# Fitting a helical minibinder to OARD1

A leucine sits between a glycine and an aspartate in a loop of human OARD1, an ADP-ribose glycohydrolase. It offers a hydrophobic handhold in a site that also includes glycine-rich backbone, a lysine-bearing helix and the end of the protein chain.

The target sequence: ASSLNEDPEGSRITYVKGDLFACPKTDSLAHCISEDCRMGAGIAVLFKKKFGGVQELLNQQKKSGEVAVLKRDGRYIYYLITKKRASHKPTYENLQKSLEAMKSHCLKNGVTDLSMPRIGCGLDRLQWENVSAMIEEVFEATDIKITVYTL

The starting binder, 66 residues long: MSEEEIAELRAGLDEMEEEFRERIEEAGPGSEAWERALRRFERDRRKAETEKEMKHVLYKYDEVLN

Predicted structure:
């Protein structure tokens, strides 16, 4: 368990109102994409423009429930693969698997700070209350700090 | 900003509109909230003239779609 977590029943997630891409340059980033790595809509367009690497991601051949990773400027950019195609709905099962894969990579590579949007959530998609609880559970035994950005 | 960068942002906005329409079709009779979201997206999109404004629209509505 993390020695920095003094409230085991409290939230490990900090919320910041602001632009995700204004996060500290040392934070690793996460967001969700589909298996085909289209990144043609939404915030994925911004990740593509800022970090590139579409072919590098395709070459990793990741499936739903896994994570694709780019290393940029001494930090990692995590692409949680939660659905087969961009138009499909994510599932809690695939999101949890992707989060576990991301956690494993973070621990192996010394990542201590993650910044992300409210992943997996949409108007009739996953509920943030459940997603945030899942994130807290998956990362419970770590000292990784998670910051969630909302506009 | 380069014409290529702006074209990529506009293509991204086009794809988001398509996703809204797919969600509306999938929801059928329960599509009212999605239809309201699409109308707001279209309004914000029409007002977005700069790269910064287009990025803001992409960011704002990503939370709705995903």
């Amino acid at each position: 368990a993390s020695s920095l977590n003094e409230d085991p029943e409290g939230s490990r997630i900090t919320y910041v109102k602001g632009d995700l891409f204004a996060c500290p340059k040392t934070d690793s980033l996460a967001h969700c994409i589909s298996e085909d790595c289209r990144m043609g809509a939404g915030i994925a367009v911004l990740f593509k423009k800022k970090f590139g690497g579409v072919q590098e991601l395709l070459n990793q051949q990741k499936k739903s429930g896994e994570v694709a990773v780019l290393k940029r400027d001494g930090r990692y950019i995590y692409y949680l693969i939660t659905k087969k195609r961009a138009s499909h709905k994510p599932t809690y099962e695939n999101l949890q698997k992707s989060l576990e894969a991301m956690k494993s990579h973070c621990l192996k590579n010394g990542v201590t700070d993650l910044s992300m949007p409210r992943i997996g959530c949409g108007l009739d998609r996953l509920q943030w209350e459940n997603v945030s609880a899942m994130i807290e559970e998956v990362f419970e035994a770590t000292d990784i700090k998670i910051t969630v950005y909302t506009l | 900003m380069s014409e290529e960068e702006i074209a990529e942002l506009r293509a991204g906005l086009d794809e988001m509109e398509e996703e809204f329409r797919e969600r509306i079709e999938e929801a059928g009779p329960g599509s009212e909230a999605w239809e309201r979201a699409l109308r707001r997206f279209e309004r914000d999109r029409r007002k977005a003239e700069t790269e910064k404004e287009m990025k803001h629209v992409l960011y704002k509505y990503d939370e709705v779609l995903n």

That leucine is target L123, and the binder's helix 2 rests against it. Helix 1 runs past target R38, the G40 to G42 loop and K49, while helix 3 reaches target L20, I43, L46 and L151.

Each variant makes one or more substitutions in the incumbent, the best binder so far, and is compared with it. Every structure and outcome here reflects how a computational model sees the interface, with nothing measured in a lab.

## 1. What does Y to G at position 61 do?

Result: Predicted affinity falls. Binder Y61, in helix 3, has no consistent contact with the target, yet with glycine there the model cannot place the binder confidently. The contacts do not explain the loss, and the starting design remains the incumbent.

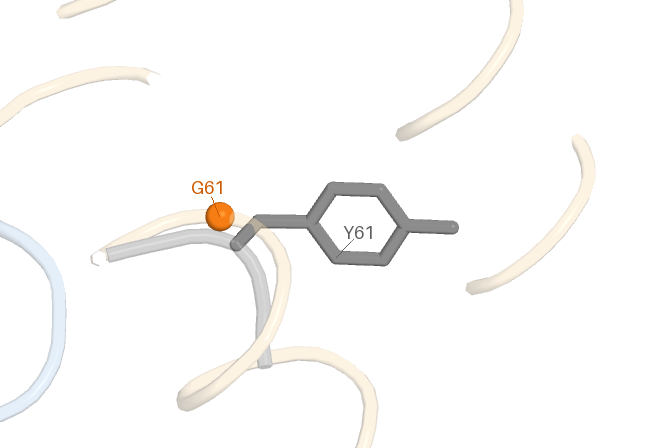
Y to G at position 61, with the old side chain gray and the new orange; target residues, blue in close-ups, are too distant to be drawn here. These views use one predicted model apiece and draw its polar contacts as dashes; the discussion ignores those that don't recur across predictions.

## 2. What about E to I at position 22 with Y to M at position 59?

Result: Predicted affinity is about the same, and neither substitution is kept. Binder position 22 loses only a faint touch on target S87. Binder M59 gives up the tyrosine's hydrogen bond to the target L20 backbone but lies against target D19, L46 and L151, so another uncharged side chain seems acceptable here.

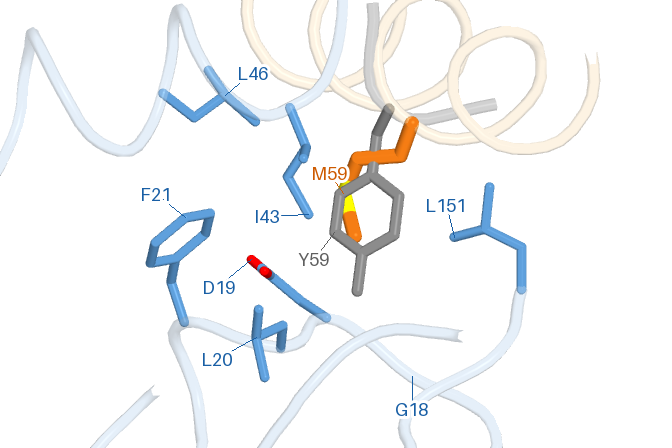
Y to M at position 59, with target G18, D19, L20, F21, I43, L46 and L151.

## 3. How does W to L at position 34 fare?

Result: The variant is less likely to bind, by the model, and is dropped. In helix 2, binder W34 covers target L123 and D124 and hydrogen-bonds to the latter. With leucine, no reliable placement emerges. The broad indole ring may hold this loop in a way the smaller side chain cannot.

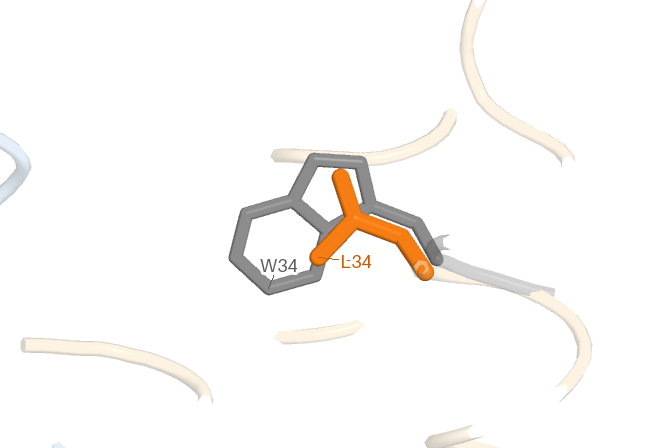
W to L at position 34, with the old binder laid onto the new pose and no target residue near enough to draw.

## 4. What follows from Y to R at position 59?

Result: Predicted affinity decreases, so tyrosine stays. Binder Y59 nestles among target D19, L20, I43 and L151, whereas arginine leaves the binder's placement uncertain. A positive charge probably suits this largely hydrophobic patch poorly, despite the nearby aspartate.

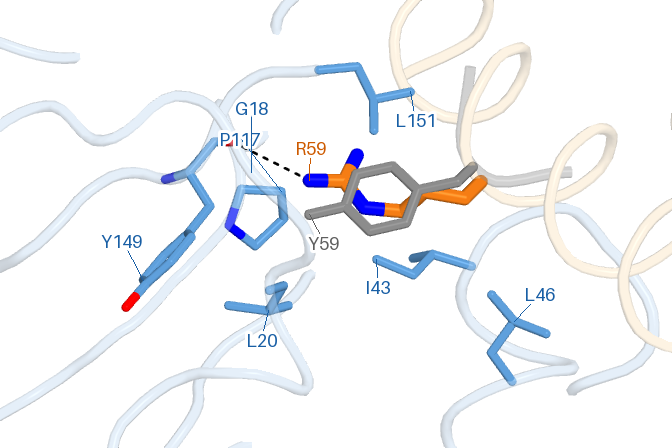
Y to R at position 59, with target residues including L20, I43, L46 and L151.

## 5. What do F to V at position 20 and L to F at position 65 do together?

Result: Predicted affinity rises, and this variant becomes the incumbent. Binder V20 grazes target A41, where F20 had no stable contact. Position 65 trades light touches on target G122 and R125 for others on A41 and K83.

The binder also shifts: its E19 gains a salt bridge to target R38, and its E15 switches from R38 to target K48. The benefit may come from this repositioning, though neither substitution can be credited alone.

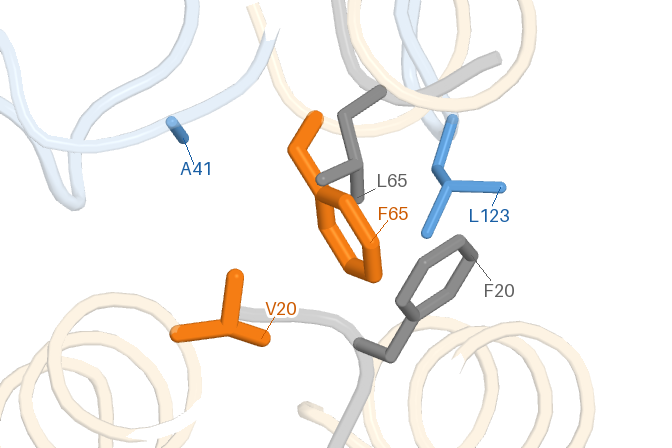
L to F at position 65 and F to V at position 20, with target A41 and L123.

## 6. What happens with D to S at position 62?

Result: The variant is inferior by the score and is set aside. Binder D62, in helix 3, hydrogen-bonds to target H31 and the I43 backbone. Serine still sits against target G42 and I43 but makes neither bond, which plausibly accounts for the cost in this setting.

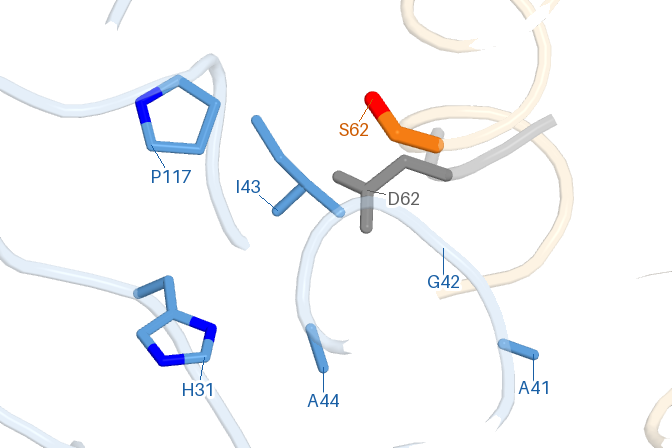
D to S at position 62, with target H31, A41, G42, I43, A44 and P117.

## 7. What is the effect of K to A at position 60?

Result: Predicted affinity is lower, and lysine stays. Neither side chain steadily engages the target from this helix 3 position, so direct contacts offer no explanation. The effect may be indirect, since binder Y59 loses its packing against target L20, as does binder E63 against target R118.

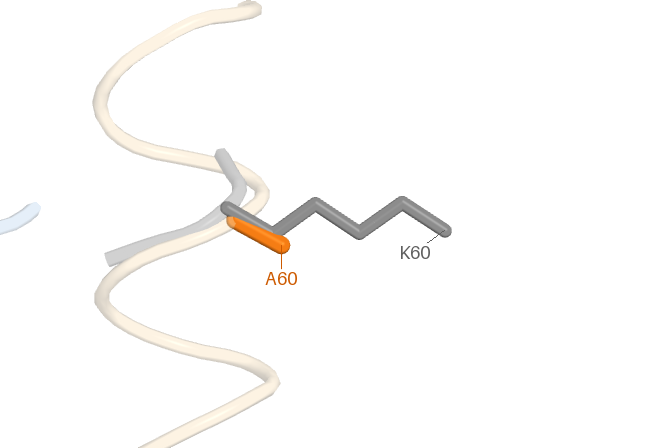
K to A at position 60, with no target residue close enough to show.

## 8. How does M to S at position 16 play out?

Result: The variant is more likely to bind, by the model, and takes over as incumbent. Binder M16, in helix 1, simply leans on target A41 and G42. S16 keeps the A41 contact, hydrogen-bonds to the target G42 backbone and forms a main-chain hydrogen bond with target G40. Glycine-rich loops leave their backbone accessible, and a small polar residue probably lets the helix come close enough to use it.

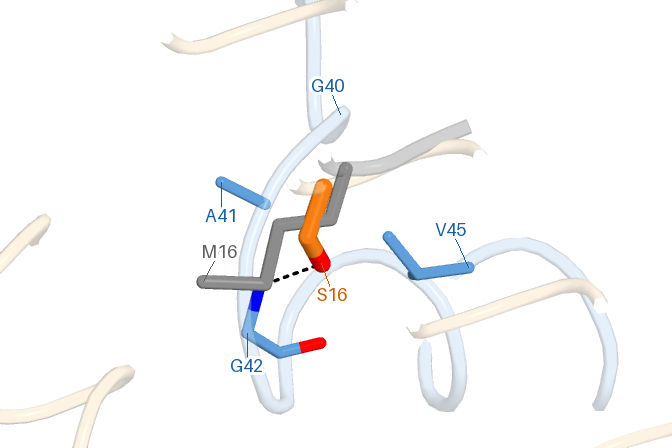
M to S at position 16, with target G40, A41, G42 and V45.

## 9. What about V to F at position 20 with F to L at position 65?

Result: Predicted affinity falls sharply. With the original residues restored, both positions lose touch with target A41, although the binder L65 backbone bonds to target R125. The binder moves, and its S16 loses the bond to target G40. This supports the idea that V20 and F65, which both stay, help seat the binder as a pair.

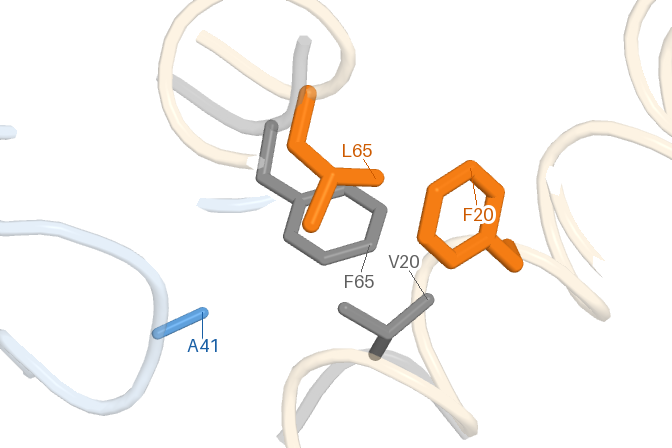
F to L at position 65 and V to F at position 20, with target A41.

## 10. What comes of W to L at position 34, K to E at 55, H to Y at 56 and D to S at 62?

Result: Predicted affinity is essentially unchanged, and the incumbent stands. In a shifted pose, binder L34 lets go of target L123, while E55 replaces the lysine's salt bridge to target D19 with one to target K49. Binder Y56 presses more fully on target L151. Binder S62 loses the aspartate's hydrogen bonds but gains a main-chain bond with target L123. Gains and losses may be cancelling.

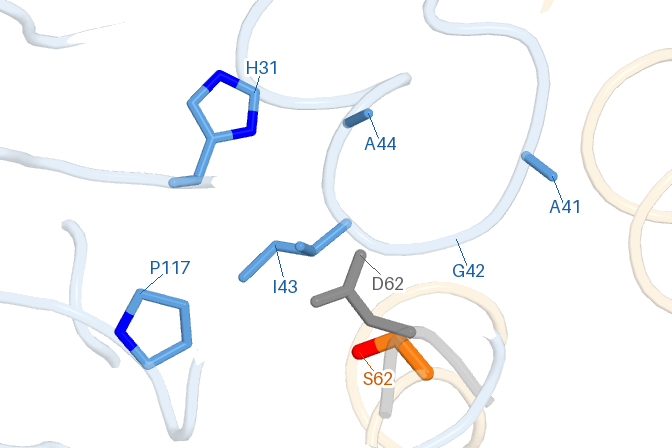
D to S at position 62, with target residues including H31, G42 and I43.

## 11. What does E to L at position 19 do?

Result: The variant is far less likely to bind, by the model, and is discarded. Binder E19, in helix 1, forms a salt bridge with target R38 and lies along G40 and A41. Leucine touches target R38, A41 and A86 but cannot pair with a charge, and binder S16 loses its bond to target G40. A hydrophobic side chain appears ill suited beside this arginine.

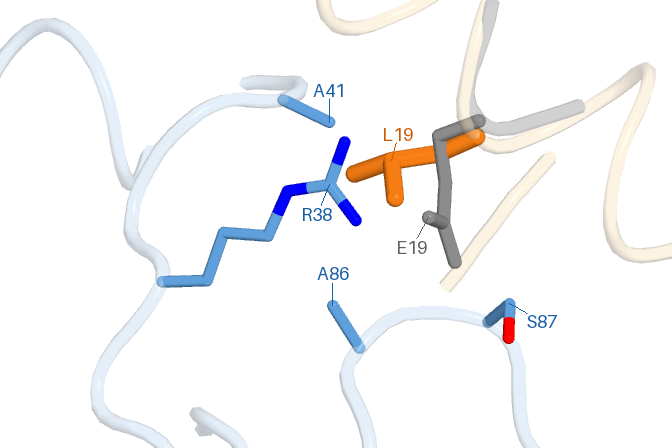
E to L at position 19, with the old binder laid onto the new pose, beside target R38, A41, A86 and S87.

## 12. How do W to L at position 34 and Y to Q at position 59 fare?

Result: Predicted affinity decreases, so the incumbent stays. Binder L34 still meets target L123. Binder Q59 retains the bond to the target L20 backbone and swaps one to target D19 for one to the G18 backbone. The pose changes, but this variant alone cannot show which substitution is responsible.

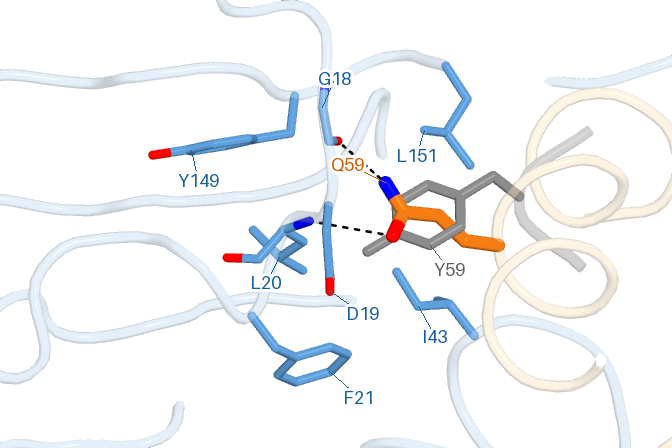
Y to Q at position 59, with target residues including G18, D19, L20, I43 and L151.

## 13. What happens with E to Q at position 19 and N to S at position 66?

Result: This pair is inferior by the score and is not kept. Neutral Q19 on the binder loses the salt bridge to target R38. At the binder's tip, S66 bonds through its backbone to target R125, giving up the asparagine's contacts with target H31 and A41. Either loss, or the accompanying shift in pose, could matter.

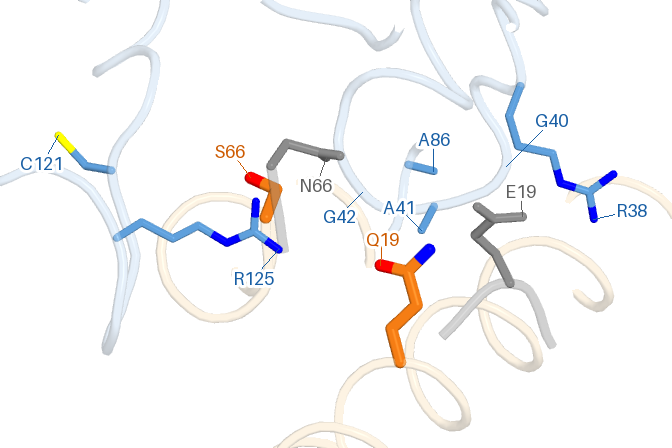
N to S at position 66 and E to Q at position 19, with target residues including R38, A41, A86 and R125.

## 14. What about E to S at position 3, S to M at 16, E to I at 19 and V to I at 57?

Result: Predicted affinity is much lower, and none is carried forward. Binder positions 3 and 57 have no lasting target contact before or after. M16 forfeits the serine's bonds to target G40 and G42, while I19 rests against target R38 without a salt bridge. Variants 8 and 11 make these two the likely causes.

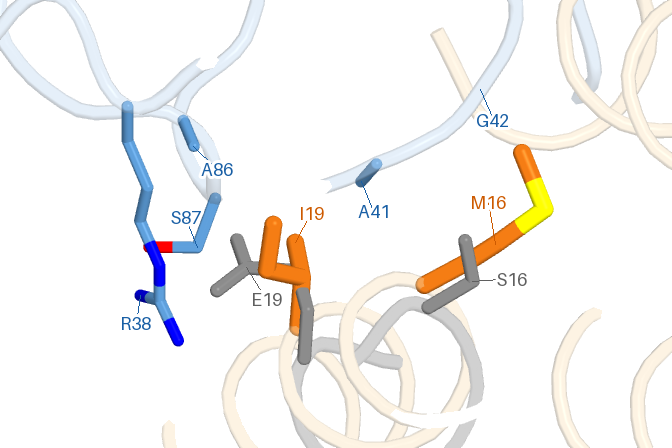
E to I at position 19 and S to M at position 16, with the old binder laid onto the new pose, beside target R38, A41, G42, A86 and S87.

## 15. What does Y to Q at position 59 do alone?

Result: Predicted affinity holds about level, leaving the incumbent in place. Like tyrosine, binder Q59 hydrogen-bonds to target D19 and contacts I43 and L151, so the aromatic ring seems dispensable. By comparison, the loss in variant 12 points to the leucine at binder position 34.

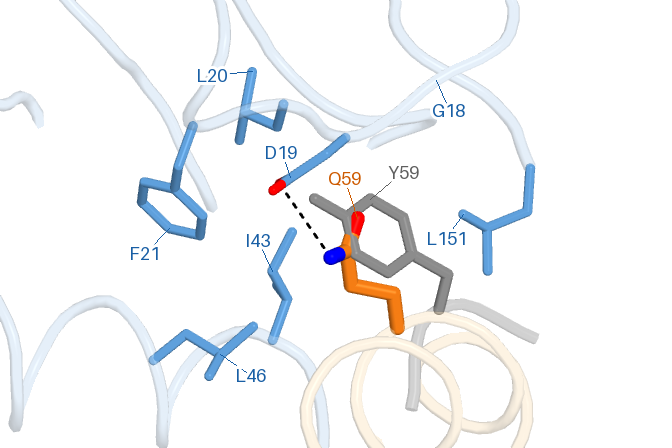
Y to Q at position 59, with target residues including D19, I43, L46 and L151.

## 16. What follows from G to I at position 12?

Result: Predicted affinity decreases steeply, and glycine stays. Binder G12, in helix 1, only skims target V45. Isoleucine reaches target V45, L46 and K49, but binder E15 and S16 lose contacts with target G40. The added bulk probably props the helix away from the loop.

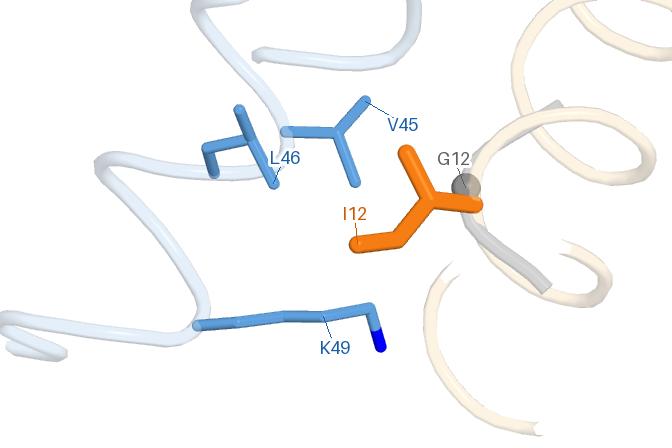
G to I at position 12, with target V45, L46 and K49.

## 17. What comes of R to A at position 46, K to E at 55, Y to Q at 59 and D to S at 62?

Result: Predicted affinity increases, making this the incumbent. Binder E55 leaves the lysine's partner, target D19, to form salt bridges with target K49 and K50. In the shifted pose, binder E51 also pairs with K49. Binder Q59 preserves hydrogen bonds to target D19 and L20, S62 keeps only packing against target I43, and position 46 remains away from the interface.

Matching acids to the target's lysines is an appealing explanation, but the substitutions share the credit: variant 10 also carries E55 without a gain.

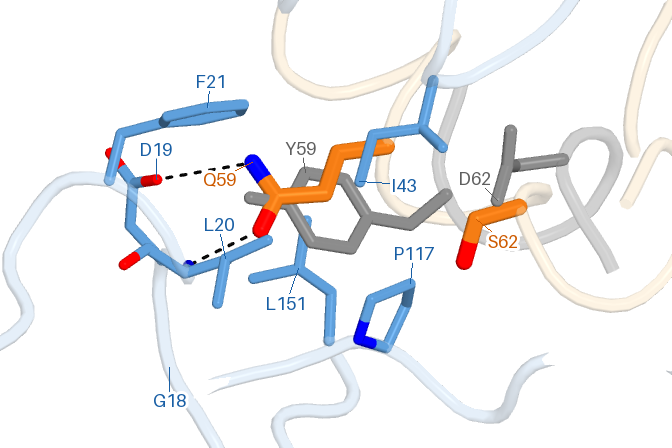
Y to Q at position 59 and D to S at position 62, with target residues including D19, L20, I43 and L151.

## 18. How do E to I at position 19, W to I at 34, E to R at 51 and N to Y at 66 fare?

Result: The variant is far inferior by the score and is dropped. Binder R51 puts a positive charge beside target K49, where a salt bridge had been. Binder I19 brings a hydrophobic group against target R38, whereas E19 now only brushes target A41 and A86. Binder I34 still meets target L123, and Y66 trades faint contacts for one with target G42. Repulsion at 51 and hydrophobicity at 19 are plausible causes, though neither is isolated.

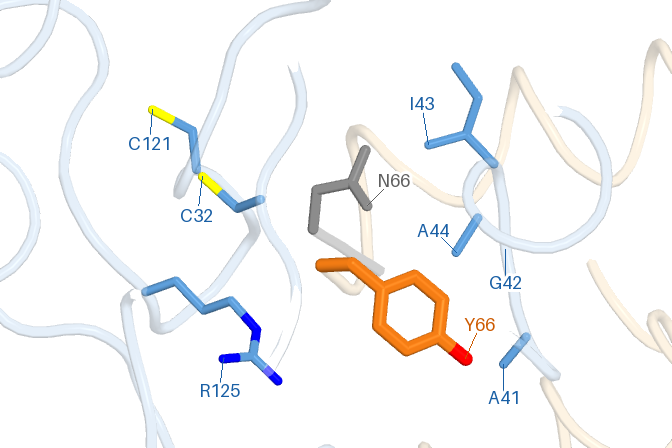
N to Y at position 66, with target residues including C32, G42, I43 and C121.

## 19. What does Y to G at position 61 do in this incumbent?

Result: Predicted affinity is slightly higher, and the substitution is kept. Neither residue holds a contact with the target. Nearby, binder K60 and S62 gain hydrogen bonds to the backbones of target L151 and I43, respectively, while binder E63 gains contact with target T150 and loses its salt bridge to R118. Helix 3 may be settling differently. The same substitution is unfavorable in variant 1, so its effect depends on the surrounding sequence.

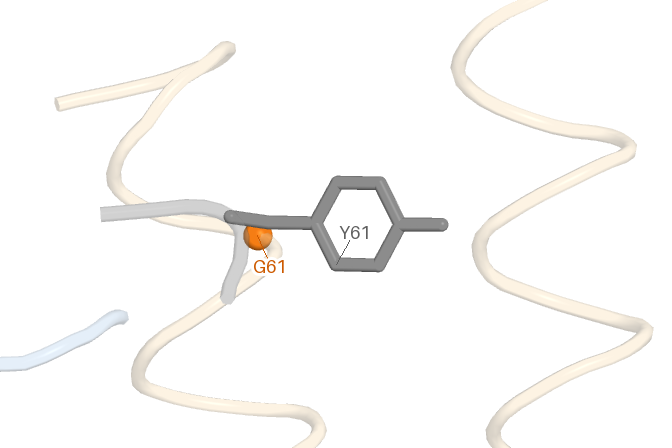
Y to G at position 61, with no target residue near enough to appear.

## What this target wants from a binder

Variant 19 is the best design overall, with predicted affinity far higher than that of the start. Its new residues are S16, V20, A46, E55, Q59, G61, S62 and F65.

The final sequence: MSEEEIAELRAGLDESEEEVRERIEEAGPGSEAWERALRRFERDRAKAETEKEMEHVLQKGSEVFN

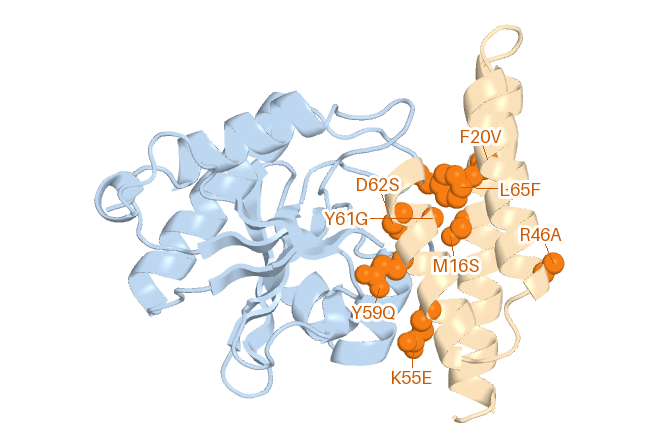
The whole final complex, with the target pale blue, the binder pale orange and side chains that differ from the start as orange spheres.

On binder helix 1, the predictions favor a close approach to the target's G40 to G42 loop, with glycine at position 12 and a small hydrogen-bonding serine at 16. Binder E15 pairs with target R38. Glutamate is also preferred at 19, even though its own salt bridge is absent from the final pose.

On helix 2, they favor tryptophan at 34 against target L123 and D124. On helix 3, they favor acids at 51 and 55 facing the target's K49 and K50 patch, and an uncharged residue at 59 beside target I43 and L151. Binder L58 supplies hydrophobic contact with target V45 and L46, while S62, V64 and N66 bond to the backbones of target I43, L123 and C121. Binder V20 and F65 are favored as a pair.

The predictions argue against bulk at binder positions 12 and 16, hydrophobic residues at 19, leucine at 34, and positive charge at 59 and probably 51. They also favor rechecking positions such as 60 and 61 as a design changes, since even residues without direct contacts can move predicted affinity.